# Reading a nanobody interface on enoyl-CoA hydratase

The target is enoyl-CoA hydratase, and the binder is a nanobody. Every structure and every binding outcome described here is computed; no laboratory measurement of affinity supports any of them.

Target sequence: MTVAAHGPVTVIGLNRPDVRNAVDRPTAQALADAFRAFDADSEASVAVLHGEHGTFCAGADLKAIASDEGNRVAADGDGPMGPTRLRLGKPVIAALTGHAVAGGLELALWADLRVAEESAVMGVFCRRWGVPLIDGGTVRLPRLIGTSRAMDLVLTGRPVSAAEALDIGLVNRVVPDGTALTAAIELATEISRFPQECMRRDRLSLLEQEGLGEEAAIRNEYDHGLVSLQAGAVAGAARFADGAGRHGSFGSAQTTEQTTEQTTEETGR

Starting nanobody sequence: QVQLQESGGGLVQAGGSLRLSCAASGSSIIDFDITWYRQAPGKQREWVATMYGGDWLMYASSVEGRFTLSRDNAKNTVYLQMNSLKPEDTAVYYCNLAFGIAGYWGQGTQVTVSS

Co-folded model of the target and the binder:
Amino acid sequence: MTVAAHGPVTVIGLNRPDVRNAVDRPTAQALADAFRAFDADSEASVAVLHGEHGTFCAGADLKAIASDEGNRVAADGDGPMGPTRLRLGKPVIAALTGHAVAGGLELALWADLRVAEESAVMGVFCRRWGVPLIDGGTVRLPRLIGTSRAMDLVLTGRPVSAAEALDIGLVNRVVPDGTALTAAIELATEISRFPQECMRRDRLSLLEQEGLGEEAAIRNEYDHGLVSLQAGAVAGAARFADGAGRHGSFGSAQTTEQTTEQTTEETGR
Amino acid sequence: QVQLQESGGGLVQAGGSLRLSCAASGSSIIDFDITWYRQAPGKQREWVATMYGGDWLMYASSVEGRFTLSRDNAKNTVYLQMNSLKPEDTAVYYCNLAFGIAGYWGQGTQVTVSS
Repeated sequence: MTVAAHGPVTVIGLNRPDVRNAVDRPTAQALADAFRAFDADSEASVAVLHGEHGTFCAGADLKAIASDEGNRVAADGDGPMGPTRLRLGKPVIAALTGHAVAGGLELALWADLRVAEESAVMGVFCRRWGVPLIDGGTVRLPRLIGTSRAMDLVLTGRPVSAAEALDIGLVNRVVPDGTALTAAIELATEISRFPQECMRRDRLSLLEQEGLGEEAAIRNEYDHGLVSLQAGAVAGAARFADGAGRHGSFGSAQTTEQTTEQTTEETGR
Repeated sequence: QVQLQESGGGLVQAGGSLRLSCAASGSSIIDFDITWYRQAPGKQREWVATMYGGDWLMYASSVEGRFTLSRDNAKNTVYLQMNSLKPEDTAVYYCNLAFGIAGYWGQGTQVTVSS
């Protein structure tokens, strides 16, 4: 497993090519610890999870299933794949190359966004050998693609192409082969340039609403929004104290707003 | 333990056909996902086609409609039928068998398509 910083982006890579980047117990522990460290790092804004050597992840390392050396399977604590039960305060992008299957699909589903290469394949491949989805697959998959499509994938274990995955909402971007990591880092870098408190609060509101009725969900959204507005008020007060608000105007700072798509972000140095 | 032997490559004119074979020993192919890759000189390895368990077939857009995967379980052999060959199909073709986390590669067979 590898960890590298690209400015505000933490890149975490699976590097077990001999086993198609399968996750064993030490690797699951290392992944969970790396994402906890990322979440706690004040210099890190977005993480990218990828697999090295042409595949994302083939799932749990099955060679130890019949022994006490298998992945940790318990009702509490970390998931068998490691980070899949973590609730981070910061976003994660999965860069999908080759296969993201079984527990590897569950790692990809745990991320907030998925950037897939044209030849990437997803699936519940553990169907074929009776290893269950226990890293959130039956919970998260229907939230992305609906129950009917999720049931088809769960029951049949069939492969899903990147093109189909984009069409049904399983992935957010499809890119040329060889470019998923670069594209994910570019997307992470763009997200890192936005006001982080507001972005992180909107993300939490979006994730938390799944367990709430609409009225409670709207209240929860408001509570997160107040924190963001208070952070904005502090920033506004600081800009006003520095003279940015003299004569009742927000000088040139309003004309270079930094909350938009890549084509409007070019004015910052 | 598992060994793969590709064969059936060679020189062919554009518009022609070849059938590649991948013979396995040391294990049955019946449970494997079976993939063909190709690599032209100076280029990255390119996915061509995969047969998943349950006989699900996927093809790269560049070969769809021209190439057909099949298998003969009794001979423990996988086939790639390549029709309407083009010069851009020139590459070394590799067979890959995968099951769960296990993966096995052949040594490759050269396909050359002359214009």

## CDR1 and CDR2 around H99 and R128

Trial 1 tests Y52M, in CDR2 of the binder. In the Y52M variant, recognition of the target is predicted to be far poorer than in the starting design, which is the first reference and stays so. In the reference, Y52 hydrogen-bonds to the target's H99 and packs against V121, F125 and P159. For M52 the model gives no dependable placement, so its contacts cannot be listed. Methionine is greasy and bulky but cannot supply the hydrogen bond to H99, and that may be why it suits this site badly.

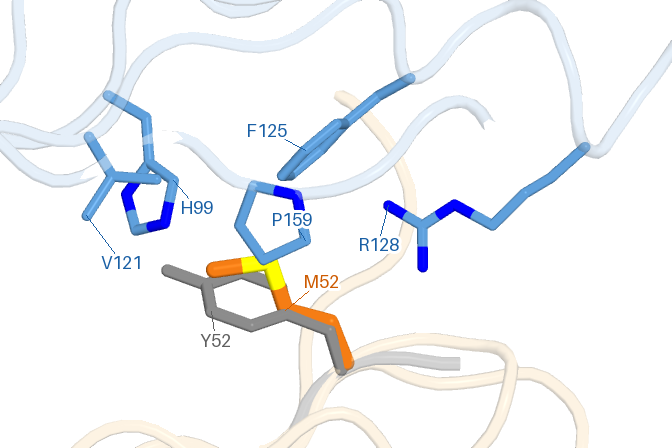
Y52M laid onto the starting design's pose, with the old side chain in gray, the new one in orange and target residues H99, V121, F125, R128 and P159 in blue. The close-ups each come from a single predicted structure, whose polar contacts are dashed; only those that persist from model to model count as bonds in the text.

Trial 2 turns to CDR1 with D33G. Following D33G, this binder is predicted to bind the target much more weakly, and the starting design remains the reference. There, the binder's D33 forms a salt bridge with the target's R128. Glycine has no side chain and no charge, so it cannot make that pairing, and the model does not settle on a trustworthy position for it. The likely cost is an arginine left without its acidic partner.

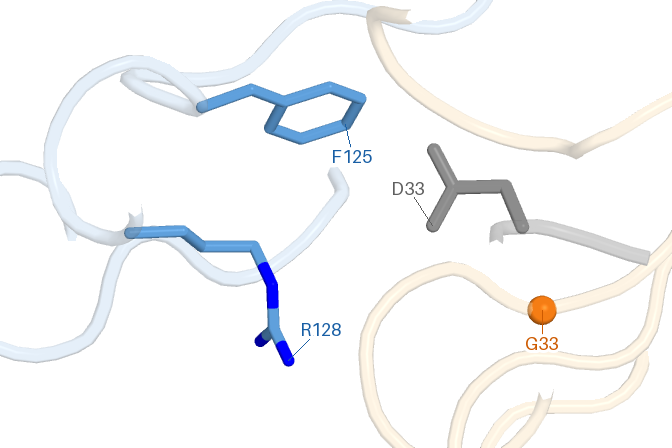
D33G beside target residues F125 and R128.

Trial 3 combines D33G with Y52N. The pair was evaluated for its effect on binding to the target, and the predicted call is strongly unfavorable; the starting design is kept. Asparagine is polar but smaller than tyrosine and not aromatic, so it could not cover V121, F125 and P159 in the same way. Neither new residue is placed with confidence. Because D33G is present too, the result does not show what Y52N does alone.

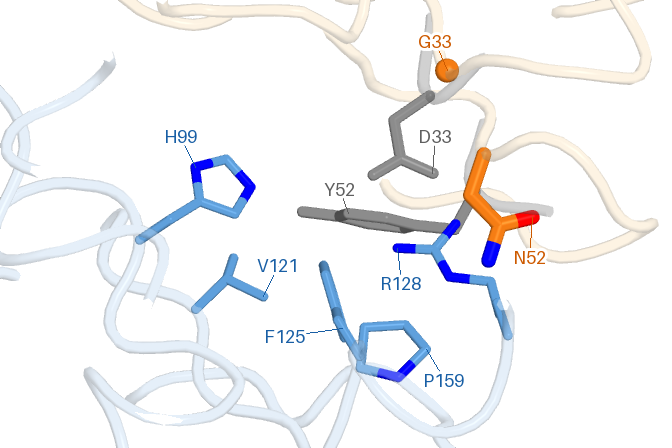
D33G and Y52N laid onto the starting design's pose, near target residues H99, V121, F125, R128 and P159.

## CDR3 and the end of CDR2

Trial 4 makes two edits in CDR3, G100S and A102W. When you put both into the binder, predicted affinity for the target rises, and the double variant becomes the new reference. The backbone of residue 100 keeps its hydrogen bond to the target's R20, while the serine also packs against W129. At 102, alanine has only a marginal contact with R20, whereas tryptophan lies against L62 and K63. The added contact surface plausibly helps, though the two edits cannot be ranked against each other.

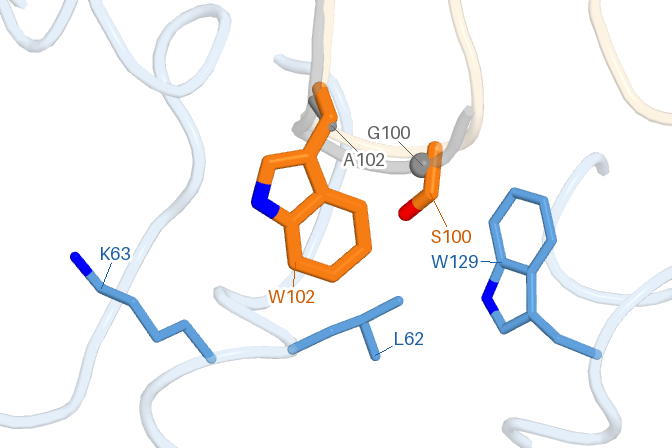
G100S and A102W beside target residues L62, K63 and W129.

Trial 5 changes two neighbors in CDR2, W56Y and M58V. In the W56Y and M58V variant, recognition of the target is predicted to be far poorer, so the trial 4 design remains the reference. In it, the binder's W56 packs on the target's R158 and P159, and M58 packs on P159, V160 and S161. Both replacements are smaller than the originals, which may leave this stretch of the target less well covered. The model gives neither one a reliable position, and the loss cannot be divided between them.

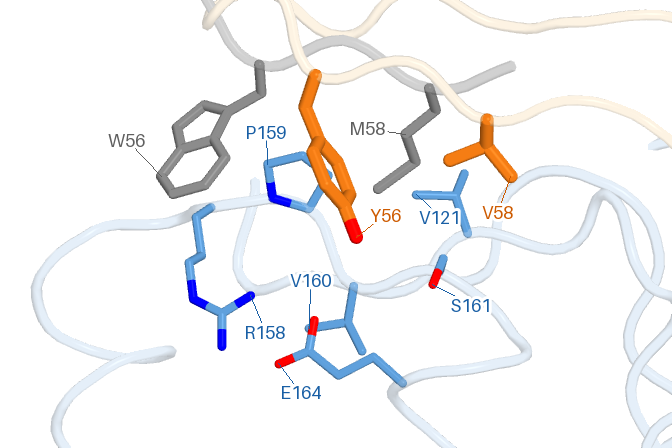
W56Y and M58V near target residues V121, R158, P159, V160, S161 and E164.

Trial 6 pairs M58Y in CDR2 with W102D in CDR3. Following these edits, this binder is predicted to bind the target more weakly, and the reference does not change. Y58 gains a side-chain hydrogen bond to the backbone of the target's P159 and still packs on P159 and S161, but contact with V160 is gone. D102 exchanges tryptophan's packing on L62 and K63 for a salt bridge with K63. New polar contacts evidently do not make up the difference; the lost greasy contact with L62 is one possible reason.

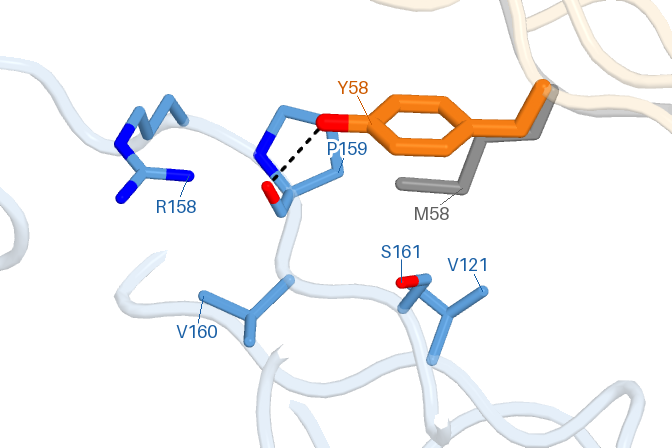
M58Y near target residues V121, R158, P159, V160 and S161.

Trial 7 tests F99Q, in CDR3. F99Q was evaluated for its effect on binding to the target, and the predicted call is neutral. With no gain to carry forward, the trial 4 design stays the reference. The binder's F99 packs against the target's W129, and so does Q99. Glutamine is not aromatic, but it is long enough to lie against the tryptophan, which may be all this position asks.

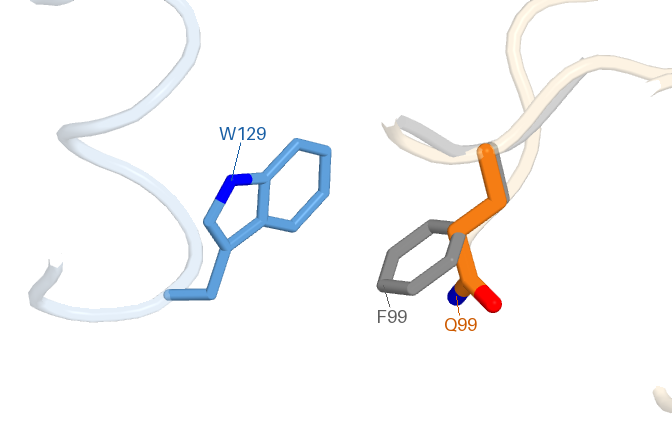
F99Q beside target residue W129.

Trial 8 brings together M58V in CDR2 and F99K in CDR3. When you put this pair into the binder, predicted affinity for the target falls sharply, and the reference stands. In the reference, M58 covers P159, V160 and S161 of the target, and F99 covers W129. Valine is shorter than methionine, and lysine brings a positive charge to an aromatic neighbor. Either could matter, but neither residue is confidently placed and the edits are not separated.

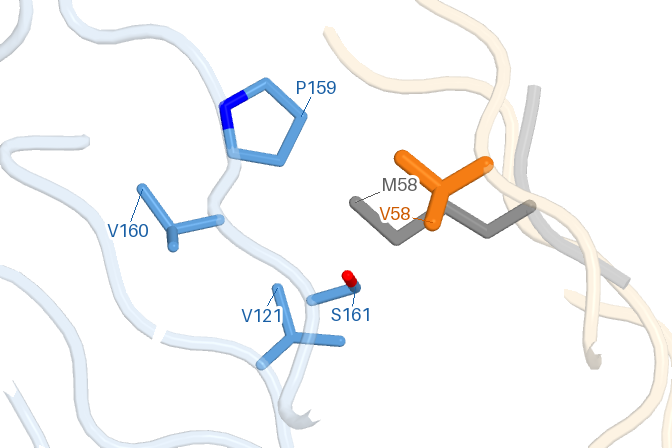
M58V near target residues V121, P159, V160 and S161.

## D33 and the CDR3 loop

Trial 9 joins D33P in CDR1 to I101L in CDR3. In the D33P and I101L variant, recognition of the target is predicted to be far poorer, and the trial 4 design is retained. Proline removes the negative charge that pairs with the target's R128 and also stiffens the backbone. The binder's I101 packs on the target's V19, A22 and D61; leucine is equally greasy but differently shaped. The model positions neither replacement reliably, so the share of each edit is unknown.

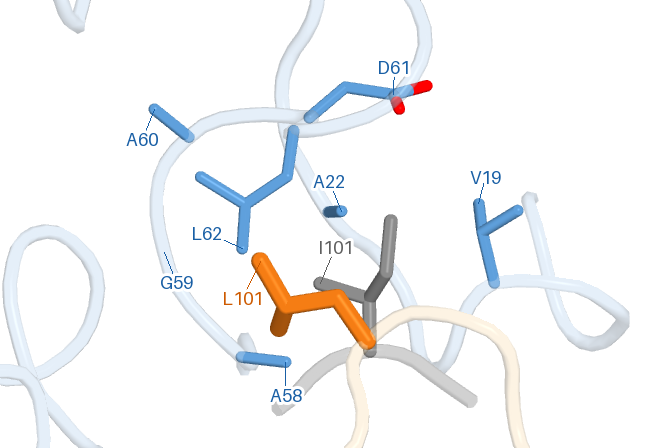
I101L near target residues V19, A22, A58, G59, A60, D61 and L62.

Trial 10 tests D33S alone. Following D33S, this binder is predicted to bind the target much more weakly, and the reference is unchanged. Serine is small and polar, but it carries no charge and so cannot replace the salt bridge to the target's R128. Its own contacts cannot be read, since the model finds no dependable arrangement. The missing negative charge is the simplest explanation, and polarity alone does not appear to be enough.

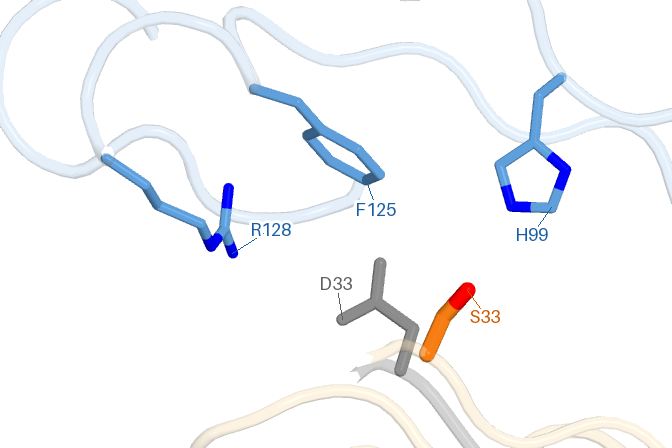
D33S near target residues H99, F125 and R128.

Trial 11 makes two edits in CDR3, A98S and I101L. The pair was evaluated for its effect on binding to the target, and the predicted call is unfavorable; the trial 4 design is still the reference. Residue 98 has only a slight contact with the target's R20, as alanine or as serine. L101 keeps A22 and D61 and gains L62, but gives up V19. Elsewhere, the binder's Y52 no longer packs on H99. A poorer fit of leucine's shape could contribute, but the edits are not isolated.

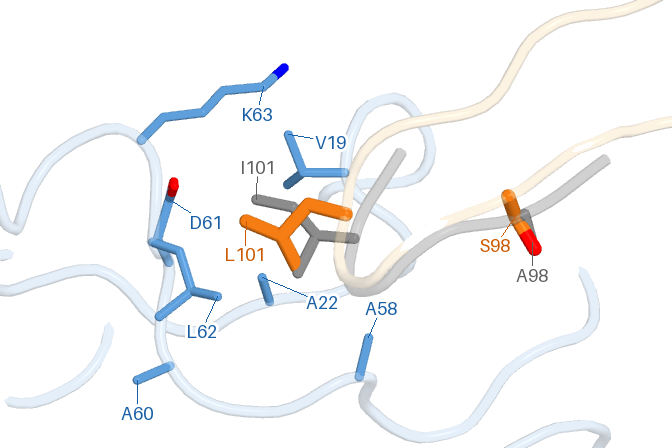
A98S and I101L near target residues V19, A22, A58, A60, D61, L62 and K63.

Trial 12 combines Y52R in CDR2 with S100T in CDR3. When you put both into the binder, predicted affinity for the target falls sharply, and the reference is kept. In it, Y52 hydrogen-bonds to the target's H99 and packs on H99, V121, F125 and P159, while S100 bonds to R20 through its backbone and packs on W129. Arginine would bring a positive charge close to the target's own R128, a plausible source of repulsion. No trustworthy contacts emerge for either new residue, and S100T may share the blame.

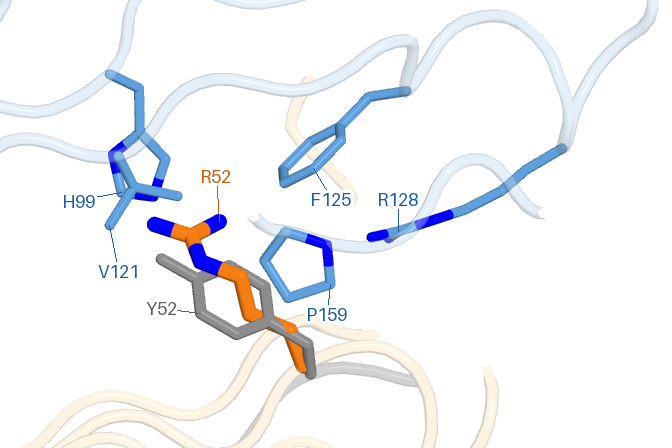
Y52R laid onto the reference pose, near target residues H99, V121, F125, R128 and P159.

## CDR2 beside R128, and its neighbors

Trial 13 tests G53Y, in CDR2. In the G53Y variant, recognition of the target is predicted to be better, and this design becomes the new reference. Glycine at 53 makes only a passing contact with the target's R128, whereas tyrosine packs against it. An aromatic ring commonly sits well against an arginine side chain, which is a reasonable explanation here. As the only edit, G53Y accounts for the predicted gain.

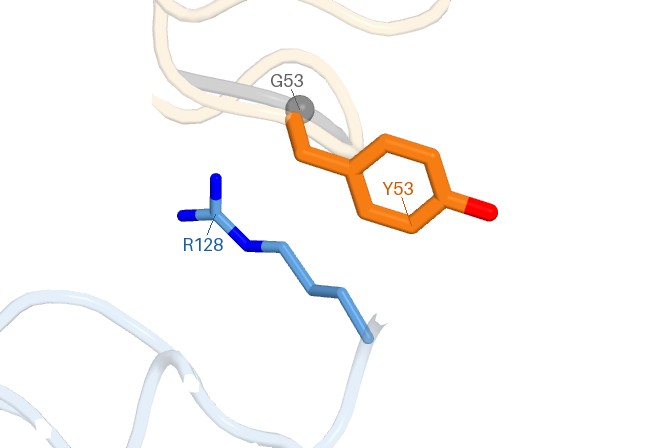
G53Y beside target residue R128.

Trial 14 returns to position 52 with Y52G. Following Y52G, this binder is predicted to bind the target about as strongly as before, and the trial 13 design remains the reference. Glycine makes no lasting contact with the target, so tyrosine's contacts disappear. The surroundings shift: the binder's D33 gives up its salt bridge with R128 and hydrogen-bonds to H99, W56 gains V121 and V160 but loses R158, and M58 loses P159. These new contacts may offset the losses, perhaps because glycine leaves room for them.

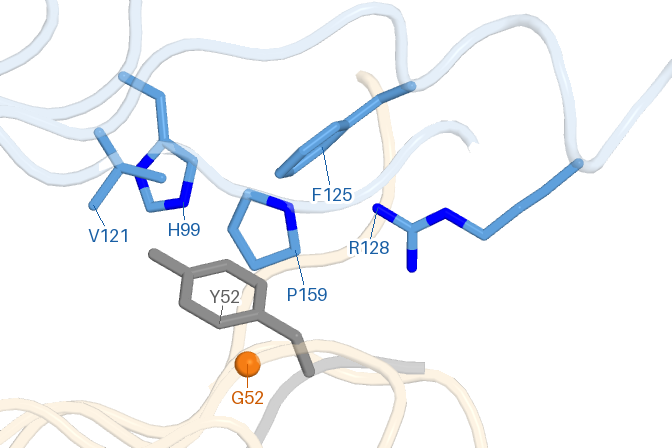
Y52G near target residues H99, V121, F125, R128 and P159.

Trial 15 pairs M58L in CDR2 with G103E in CDR3. The two were evaluated together for their effect on binding to the target, and the predicted call is favorable, so this design becomes the new reference. L58 keeps P159 and S161 of the target and exchanges V160 for V121. G103 has no stable contact, whereas E103 packs against R20, where its negative charge is a natural match. S100 also gains L62, while I101 loses A22 and L62. The gain belongs to the pair.

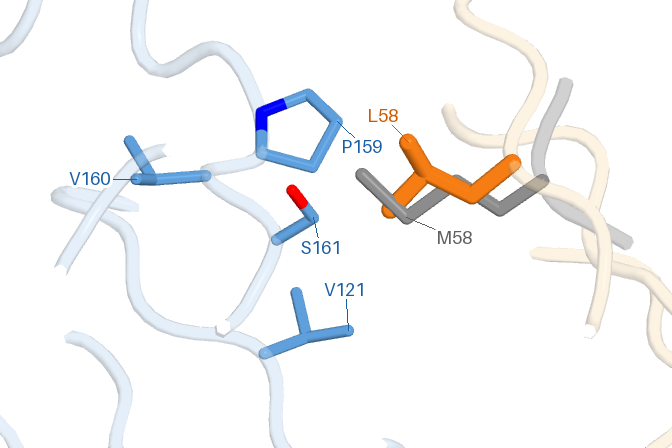
M58L near target residues V121, P159, V160 and S161.

Trial 16 makes adjacent edits in CDR2, Y52F and Y53L. When you put them into the binder, predicted affinity for the target falls sharply, and the trial 15 design stays the reference. F52 still packs on V121, F125 and P159, but loses both the hydrogen bond and the packing to H99. L53 still packs on the target's R128, though without an aromatic ring. The lost polar contact is a plausible factor, but the two edits cannot be separated.

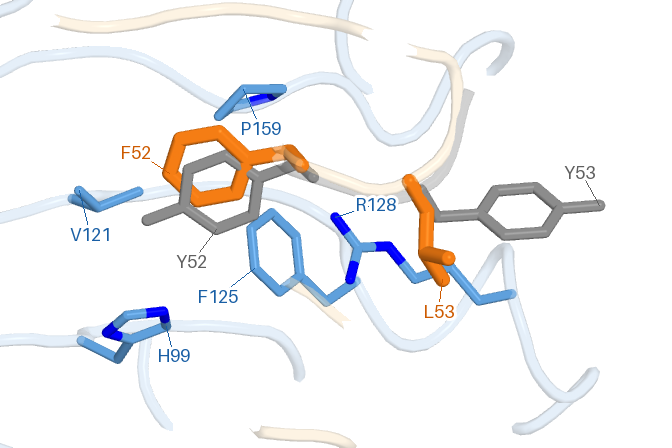
Y52F and Y53L near target residues H99, V121, F125, R128 and P159.

Trial 17 tests S100L, in CDR3. In the S100L variant, recognition of the target is predicted to be far poorer, and the reference is not replaced. The listed contacts do not explain this: L100 keeps the backbone hydrogen bond to the target's R20 and the packing on L62 and W129, and even adds F125. Leucine is bulkier than serine and cannot hydrogen-bond through its side chain, so crowding or lost polarity may be involved.

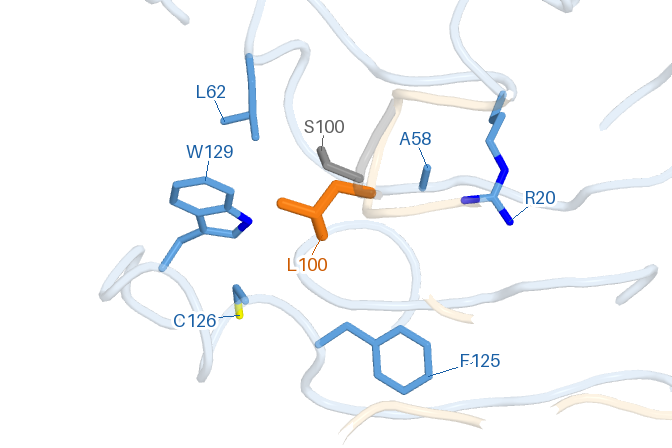
S100L near target residues R20, A58, L62, F125, C126 and W129.

The trial 15 design is therefore the overall best. It carries G53Y, M58L, G100S, A102W and G103E, and is predicted to bind far better than the starting design.

Final nanobody sequence: QVQLQESGGGLVQAGGSLRLSCAASGSSIIDFDITWYRQAPGKQREWVATMYYGDWLLYASSVEGRFTLSRDNAKNTVYLQMNSLKPEDTAVYYCNLAFSIWEYWGQGTQVTVSS

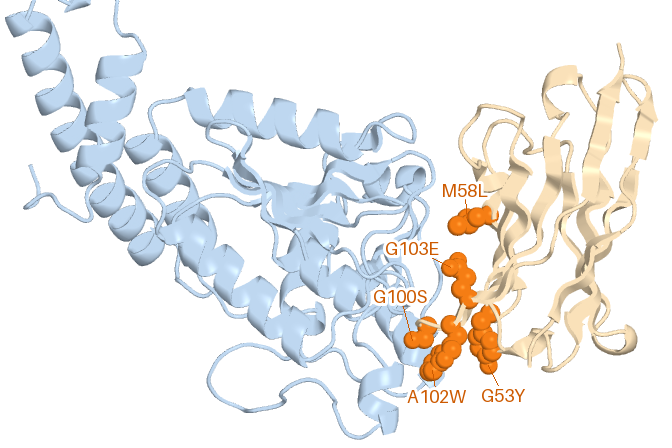
The whole final complex, with the target in pale blue, the binder in pale orange and the side chains that differ from the start as orange spheres.

## What this target wants from a binder

The predictions favor an acidic residue at 33, facing the target's R128. Glycine and serine each fail there as single edits, and no replacement tried holds up. The salt bridge is not an absolute requirement, however, since the Y52G variant loses it and is still predicted to hold.

At 52, tyrosine is the safest choice, joining a hydrogen bond to H99 with broad packing. Methionine alone is strongly disfavored. Glycine is tolerated when the neighbors rearrange, while asparagine, arginine and phenylalanine appear only in poor combinations. Next door, at 53, an aromatic tyrosine against R128 is clearly favored over glycine.

The P159 to S161 stretch seems to want greasy cover from 56 and 58. Tryptophan at 56 belongs to every favored design. At 58, leucine is part of an improved pair, whereas valine and tyrosine occur only in pairs that lose.

In CDR3, position 99 needs something that can lie against W129; phenylalanine and glutamine serve about equally, and lysine is doubtful. Position 100 is best kept small, with serine in the best design and leucine strongly disfavored. Isoleucine at 101 looks preferable to leucine, though leucine was never tried alone. Tryptophan at 102, near L62, and glutamate at 103, near R20, both arrive in favorable pairs, so their separate worth is unproven.

Above all, the predictions advise against removing the negative charge at 33, putting methionine at 52 or adding greasy bulk at 100. They also warn that keeping the contacts is no guarantee: S100L keeps all of its own and is still predicted to bind far more weakly.